Mutating a minibinder against an arginine repressor

The target is an arginine repressor, or possibly one domain of it, from an unclassified Gemmatimonadota bacterium.

Target sequence: MKAKRHAAILQLVRDHQIPNQERLRELLEKEGFEVTQATLSRDMRDLGLIKATADDGTHYYATQDDELLPAPQLAPLVPSLLLRSDSVGTFLVLRTPTGSASALAAALDHENWPEVIGSIAGDDTVLLICKNVPDRQKLARRIAELAGRGR

Starting binder, a 90-residue minibinder: GKVFVLNIYYRERGRNMTSQFVVYRDLEGKVAAYVAKKSPRMGRIIRRIYRRYPGPRVESDEELERIARRLAEAIEREDPSAVVRMVIAQ

Predicted starting complex, target first:
Amino acid sequence: MKAKRHAAILQLVRDHQIPNQERLRELLEKEGFEVTQATLSRDMRDLGLIKATADDGTHYYATQDDELLPAPQLAPLVPSLLLRSDSVGTFLVLRTPTGSASALAAALDHENWPEVIGSIAGDDTVLLICKNVPDRQKLARRIAELAGRGR
Amino acid sequence: GKVFVLNIYYRERGRNMTSQFVVYRDLEGKVAAYVAKKSPRMGRIIRRIYRRYPGPRVESDEELERIARRLAEAIEREDPSAVVRMVIAQ
């Protein structure tokens, strides 16, 4: 019964944005589990539930396993996601398939290369900003080398 | 290797939402992923579904494609409003 109750708690927390313990107890009751708040508090502690914050600032219960996915790796992504690049002054512009610019930008941020002051990602475009032309040229060379490795 | 970009279109509290779920092979040959522009609810769905795939190495692009398609189908099962359109990047 405890194992079934714990499974129900995990399912409810995964399926709903649950802001407080009384709401979780109510949902458990609808699933056929009658528990006191003291018992539920112990269950939540045993399961390692944490309070997370949504993008809009509201709080909800989550498991520790709901942590963010690891940062993406640049080397495996560049050969497939880089359709072309173009330079204008100290800017390097990368074009990608629809929906993948943010993944490439996140991977670049994770590399933390000093040539890149910052980046902006759209849906299919990454703008990379360098402080000077030599840095942009070095950045373009680094990216070109990664593009060649996957082919 | 190929990279699979799952563009997820769904409704959230009366608004149309788009998330990107990128699936690829990492440097060790294992399934790796990146998720952007997700609501907390869609993020939880994706993490739950994806957790079932951290395992041994993926040996081919065809195997990775099957995984990506199963992930897309699972998202659509979990959220009836969701439509997943997959882009395969070479």
């Amino acid at each position: 019964m405890k194992a079934k109750r714990h499974a129900a708690i995990l399912q409810l927390v995964r399926d709903h944005q649950i802001p407080n313990q009384e709401r979780l107890r109510e949902l458990l009751e609808k699933e056929g589990f009658e528990v006191t708040q003291a018992t539920l508090s112990r269950d939540m502690r045993d399961l390692g539930l944490i309070k997370a914050t949504a993008d809009d600032g509201t709080h909800y219960y989550a498991t520790q396993d709901d942590e963010l996915l690891p940062a993406p790796q640049l080397a495996p992504l560049v050969p497939s996601l880089l359709l072309r690049s173009d330079s204008v002054g100290t800017f390097l512009v990368l074009r990608t398939p629809t929906g993948s610019a943010s993944a490439l930008a996140a991977a670049l941020d994770h590399e933390n290369w000093p040539e890149v002051i910052g980046s902006i990602a759209g849906d299919d475009t990454v703008l990379l900003i360098c402080k000077n032309v030599p840095d942009r040229q070095k950045l373009a060379r680094r990216i070109a080398e990664l593009a060649g490795r996957g082919r | 290797g190929k990279v699979f970009v799952l563009n997820i279109y769904y409704r959230e509290r009366g608004r149309n939402m788009t998330s990107q779920f990128v699936v690829y092979r990492d440097l060790e040959g294992k399934v790796a992923a990146y998720v952007a522009k997700k609501s907390p609810r869609m993020g939880r769905i994706i993490r739950r579904i994806y957790r079932r795939y951290p395992g041994p190495r993926v040996e081919s692009d065809e195997e990775l494609e099957r995984i990506a398609r199963r992930l897309a189908e699972a998202i659509e099962r979990e959220d009836p409003s969701a439509v997943v359109r997959m882009v395969i990047a070479q």

The binder's strands lie against a largely uncharged patch formed by target residues P72 to L81 and G99 to A106, while its first helix approaches target D65 and L69. Every structure and binding effect here is a computer prediction, not a measurement. Mutations are always in the binder, and each variant is compared with the baseline, the best design so far.

Q: Is predicted binding tighter or looser after R to Q at position 44?

A: Neither, really, so the baseline stays. In the first helix, R44 only grazes target R14, and glutamine only grazes target I50 and Q64. Little seems to depend on either contact.

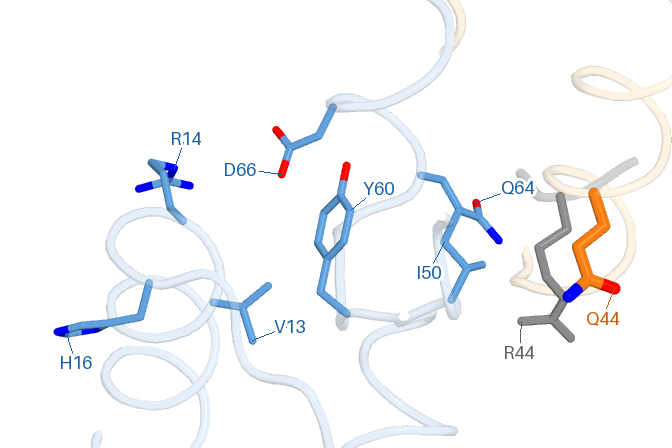
R to Q at position 44 near target R14, I50 and Q64, with the old side chain gray, the new one orange and target residues blue. Each close-up shows one of several predicted models, with close polar atoms joined by dashes; the description keeps to bonds found in a majority of the models.

Q: Is A to S at position 89 predicted to enhance affinity, reduce it or be neutral?

A: Neutral, and it is not kept. Both small side chains rest against target S80 from the fourth strand. The pose shifts: binder Q20 gains hydrogen bonds to the backbone of target G99 and A103, while binder V5 leaves target G99 and S100.

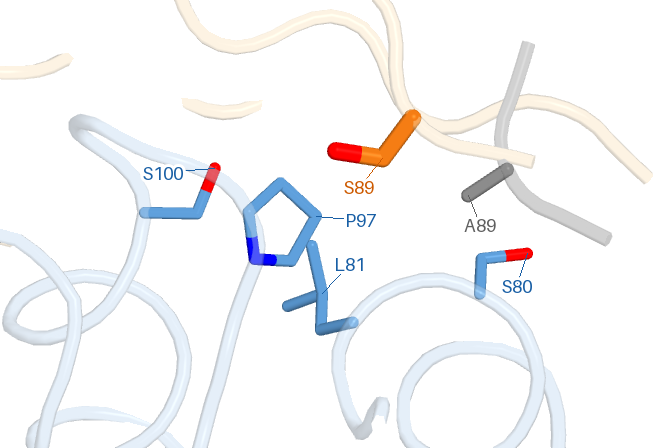
A to S at position 89, beside target S80 and L81.

Q: How does modelled binding shift, if at all, with V to Y at position 5 and V to F at position 22?

A: It shifts sharply downward, and both are dropped. On the first strand, V5 packs against target G99 and S100, whereas tyrosine makes only glancing contacts. On the second, F22 keeps target A103 and adds S100. Two aromatic rings may be too bulky for this close fit, though neither is tested alone.

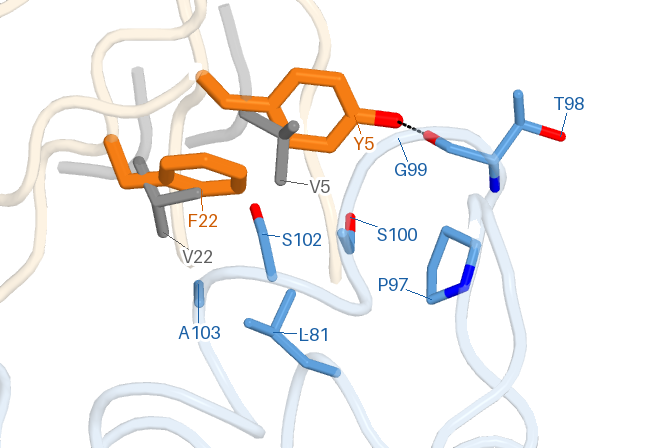
V to Y at position 5 and V to F at position 22, with target G99, S100 and A103.

Q: Suppose V to L at position 3 and Y to H at position 24 were present. Would the predicted binding be poorer?

A: Yes, far poorer, so the baseline stays. First-strand V3 sits against target L77, S80 and L81. Second-strand Y24 covers target P76 and L77 and hydrogen-bonds to the Q73 backbone. The variant cannot be placed reliably, so its contacts are unknown. Leucine's extra length or histidine's smaller, more polar ring could be responsible.

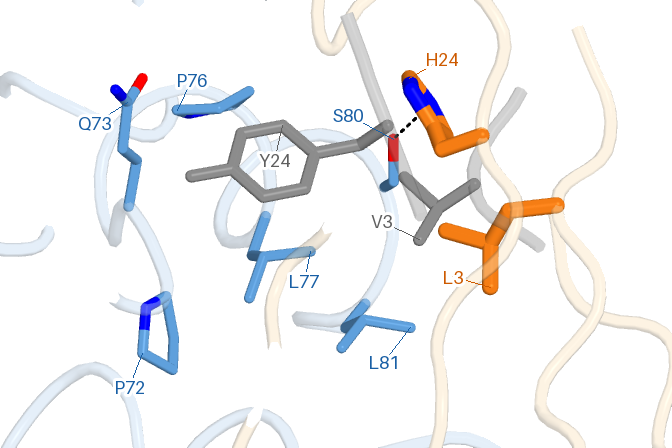
V to L at position 3 and Y to H at position 24, near target Q73, P76, L77 and L81.

Q: Tighter or looser in the model after R to K at position 13?

A: Looser, and it is dropped. Neither loop residue touches the target steadily, and binder K37 even gains a salt bridge to target D123. The contacts do not explain the decline.

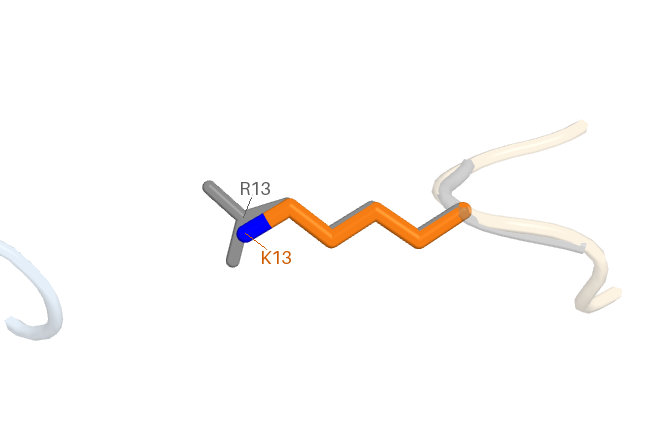
R to K at position 13, with the old binder overlaid on the new pose and no target residue close enough to draw.

Q: How would you classify the predicted affinity effect of Y to L at position 34 with K to R at position 38?

A: Affinity-reducing, so neither is kept. Third-strand Y34 spans target P72, S102, A103 and A106, and leucine loses S102. In a loop, R38 brushes target E67, where lysine had no steady partner. A broad ring may cover this patch better, but the two effects are not separated.

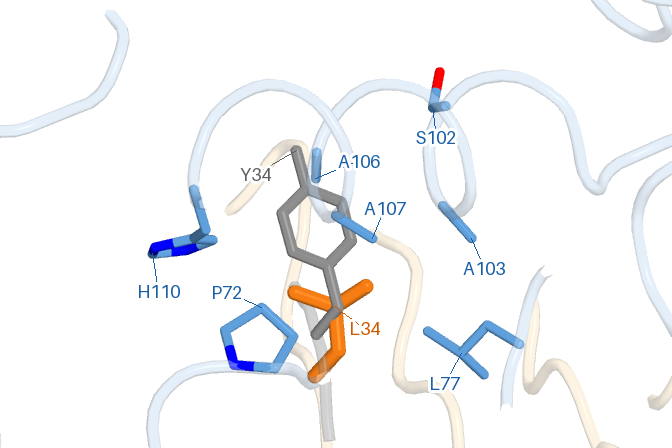
Y to L at position 34, facing target P72, S102, A103 and A106.

Q: Which way, if any, does computed binding move with A to E at position 33 and R to E at position 44?

A: Steeply downward, and both are dropped. Third-strand A33 lightly touches target L69 and P70, and R44 grazes target R14. No dependable pose emerges for the variant. Added negative charge could be unwelcome near the target's acidic D65, D66 and E67, or glutamate may crowd position 33.

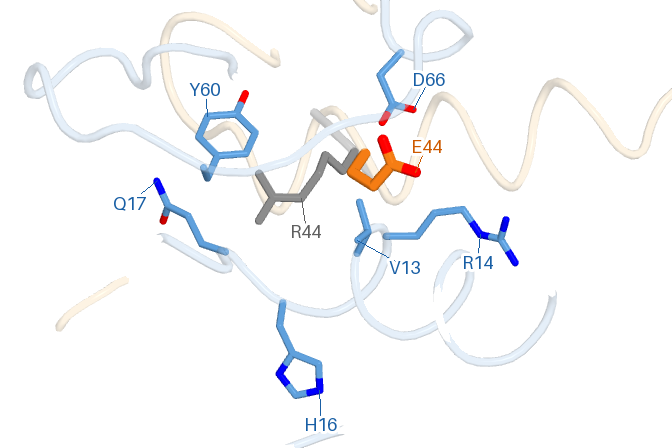
R to E at position 44, with the variant overlaid on the earlier pose near target R14 and D66.

Q: With V to T at position 5, Y to E at position 34 and V to N at position 35, would you expect a poorer binder?

A: Yes, it is predicted to be poorer, and the baseline stays. T5 only skims target G99 and S100. E34 contacts target P70 to P72 but loses S102, A103 and A106. Its neighbor N35 hydrogen-bonds to the backbone of target L69 and P70, where valine just brushed L69. The pose shifts, and the new bonds apparently cannot offset the lost packing.

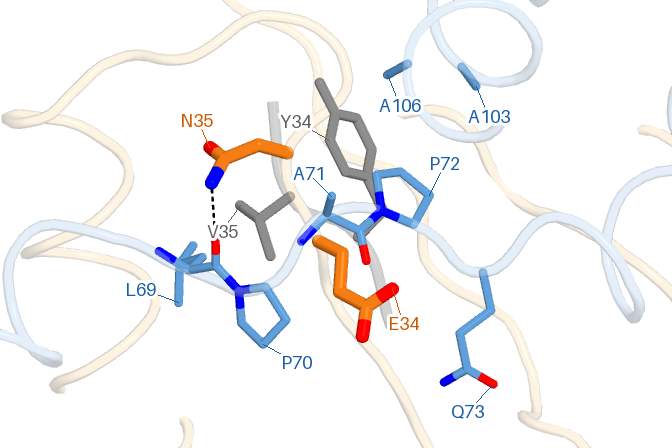
Y to E at position 34 and V to N at position 35, with target L69, P70, P72 and A103.

Q: Is predicted binding tighter or looser after Q to A at position 90?

A: Tighter, and this becomes the baseline. Either terminal residue hydrogen-bonds to target S80 through its own backbone. The pose shifts, moving binder V5 onto target A103 and letting binder Q20 bond to the backbone of target G99 and A103. Similar bonds brought no benefit with serine at position 89, so the cause is unclear.

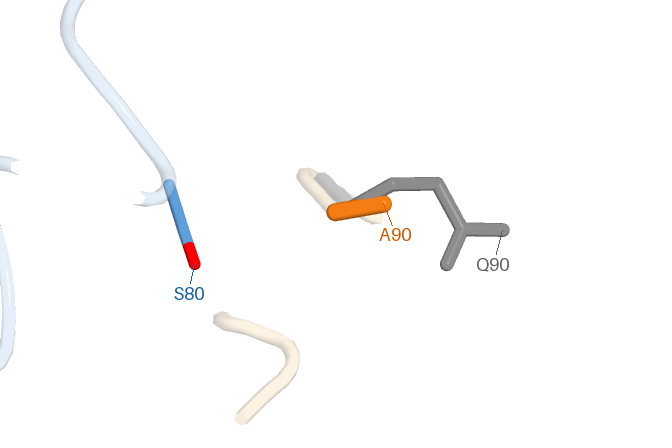
Q to A at position 90 beside target S80, with the old binder overlaid on the new pose.

Q: Are Q to H at position 20 and K to S at position 37 together predicted to be enhancing, reducing or neutral?

A: Affinity-enhancing, and both join the baseline. On the second strand, histidine gives up glutamine's bonds to target G99 and A103 and finds no steady partner. Loop position 37 has none before or after. Binder Y50 gains packing on target L69, but the contacts do not show which mutation helps.

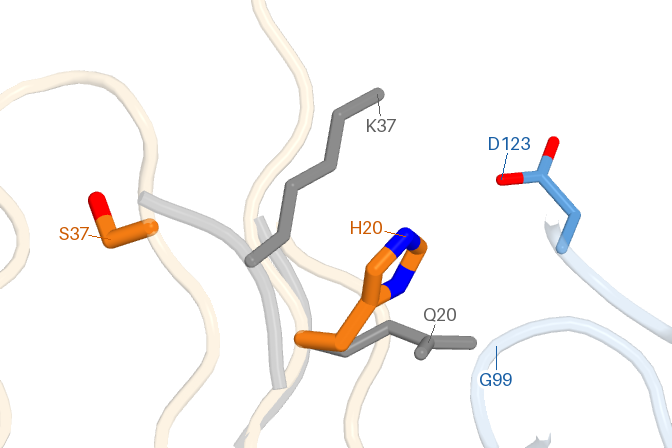
Q to H at position 20 and K to S at position 37 near target G99 and D123, with the old binder overlaid on the new pose.

Q: How does modelled binding respond to K to P at position 2, P to A at position 54 and A to Q at position 90?

A: It hardly shifts, and the baseline stays. Loop positions 2 and 54 make no steady target contact either way. Position 90 keeps its bond to target S80, which needs only the binder's backbone.

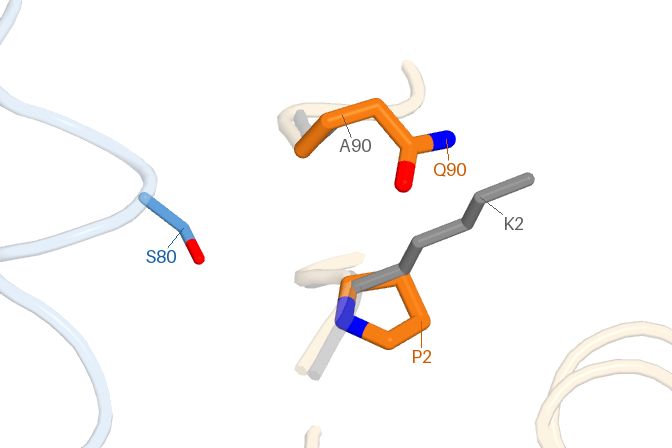
A to Q at position 90 and K to P at position 2 near target S80, with the old binder overlaid on the new pose.

Q: Suppose N to L at position 7 and R to L at position 44 were present. Would predicted binding suffer?

A: No, it is about as good as before, and neither is kept. First-strand L7 packs on target T98, where asparagine grazed G99. L44 meets target I50 and E67, where this baseline's arginine had no steady contact. The pose shifts, and the added hydrophobic contact yields no net gain.

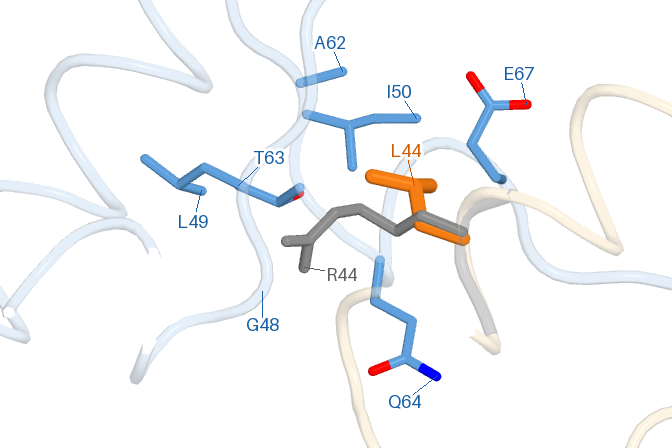
R to L at position 44 near target I50 and E67, with the old binder overlaid on the new pose.

Q: Tighter or looser in the model after P to I at position 40 and R to A at position 51?

A: Neither, so the baseline stays. Both lie in the first helix, where position 40 has no steady target contact. R51 rests on target D66, while alanine just reaches target L68, suggesting that the arginine's contact is dispensable.

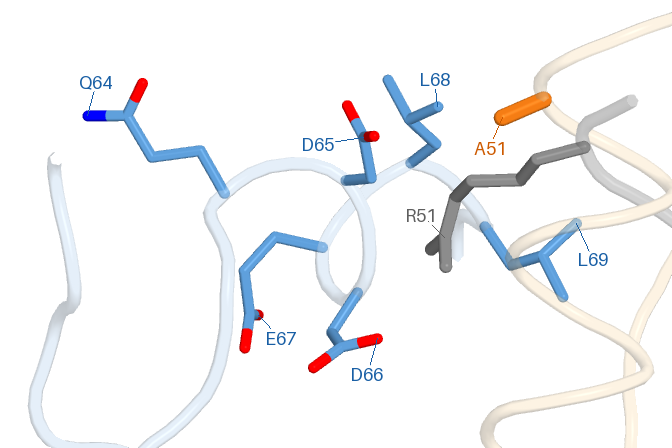
R to A at position 51, near target D66 and L68.

Q: How would you classify the predicted affinity effect of D to Y at position 26 with R to H at position 51?

A: Strongly affinity-reducing, and both are dropped. Second-strand D26 brushes target Q73 and P76, contacts that tyrosine loses. H51 leaves target D66 for R14 and D15. As the pose shifts, binder V3 loses target L81 and binder L27 loses target P76. Since alanine is tolerated at position 51, a newly introduced ring is a likelier culprit than the missing arginine.

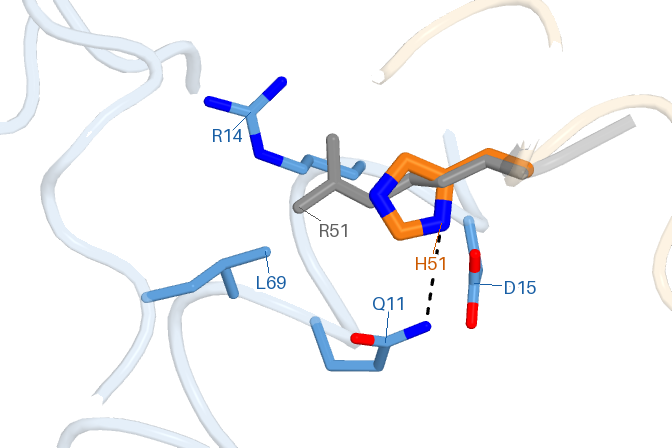
R to H at position 51 near target R14 and D15, with the old binder overlaid on the new pose.

Q: How does computed binding shift, if at all, with K to P at position 2 alone?

A: It doesn't shift appreciably, and the baseline stays. Neither loop residue holds a target contact, which probably explains the tolerance.

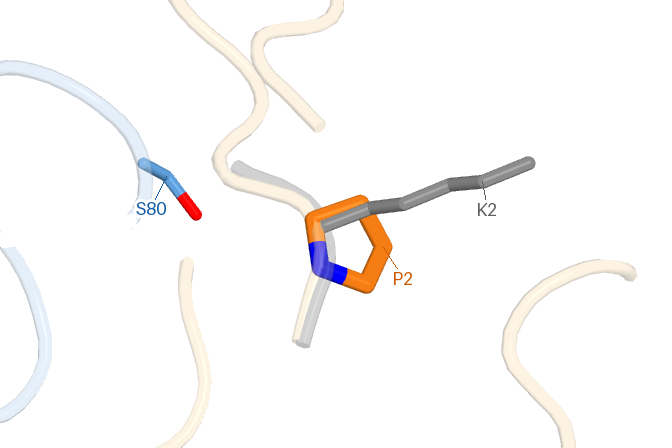
K to P at position 2, near target S80.

Q: Suppose V to M at position 3 were present. Would the predicted binding be poorer?

A: Yes, far poorer, and it is dropped. Methionine keeps valine's contacts with target L77, S80 and L81 and adds P76. But the pose shifts, breaking the hydrogen bonds from binder G1 to target S80 and binder Y24 to target Q73. The longer side chain probably pushes its neighbors out of place, which would also fit the earlier leucine variant.

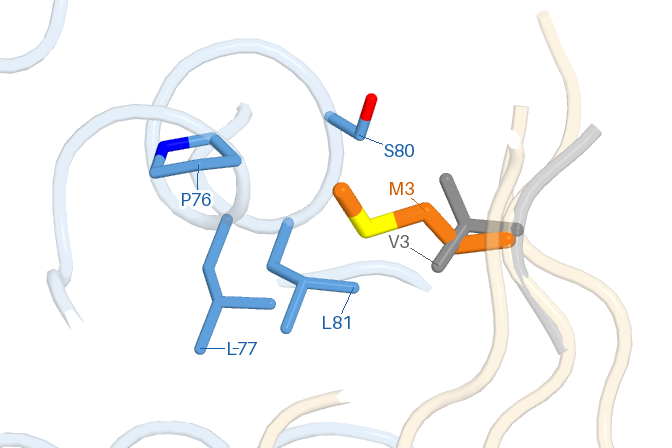
V to M at position 3, against target P76, L77, S80 and L81.

Q: Is predicted binding tighter or looser after K to P at position 2, F to L at position 21 and A to Q at position 90?

A: Tighter, and all three are kept. P2 now grazes target S80, and Q90 retains the backbone bond to it. Second-strand position 21 has no steady target contact either way. Elsewhere, binder Y24 gains target P72, and binder R44 forms a salt bridge with target D66, although it also nears the like-charged R14. Leucine is the only untried ingredient and may act indirectly, but it is never tested alone.

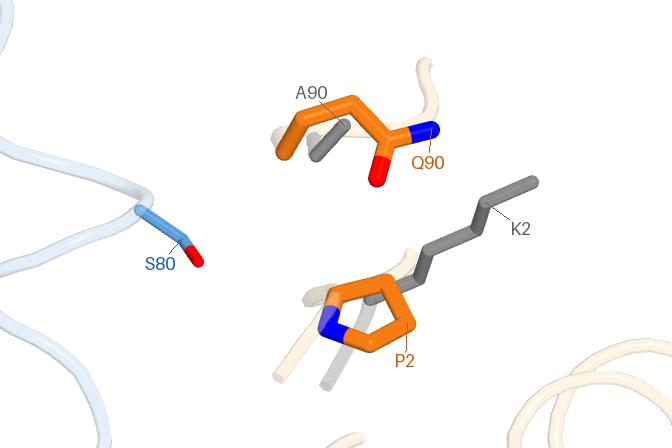
A to Q at position 90 and K to P at position 2, near target S80.

This last variant is the best overall, with a confidently modelled interface and far better predicted binding than the start. It carries P2, H20, L21 and S37, with position 90 back to glutamine.

Final sequence: GPVFVLNIYYRERGRNMTSHLVVYRDLEGKVAAYVASKSPRMGRIIRRIYRRYPGPRVESDEELERIARRLAEAIEREDPSAVVRMVIAQ

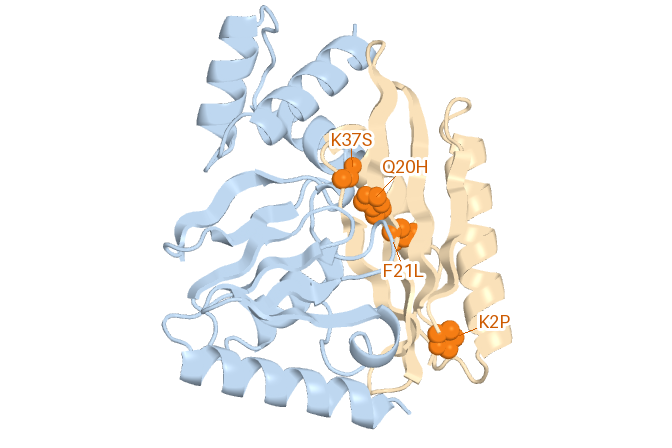
The whole final complex, with the target pale blue, the binder pale orange and side chains that differ from the start as orange spheres.

The predictions favor compact hydrophobic side chains on the binder's strands: V3 against target L77, S80 and L81, V5 against G99 and S100, and V22 against S100 and A103. The evidence is clearest for V3, since the others change only in combinations. They also favor keeping two tyrosines, binder Y24 over target P72, P76 and L77, and binder Y34 over target P72, S102, A103 and A106.

Hydrogen bonds secure the edges, from the binder's two ends to target S80 and from binder Y24 and L27 to target Q73. Binder R44, R47, Y50 and R51 meet the target stretch from Q64 to L69, though positions 44 and 51 tolerate some uncharged replacements.

The predictions argue against enlarging the valines, replacing the tyrosines, pairing glutamates at positions 33 and 44, or pairing tyrosine at 26 with histidine at 51. Extra contacts alone are a poor guide, since the modelled gains come from mutations whose side chains scarcely touch the target when introduced.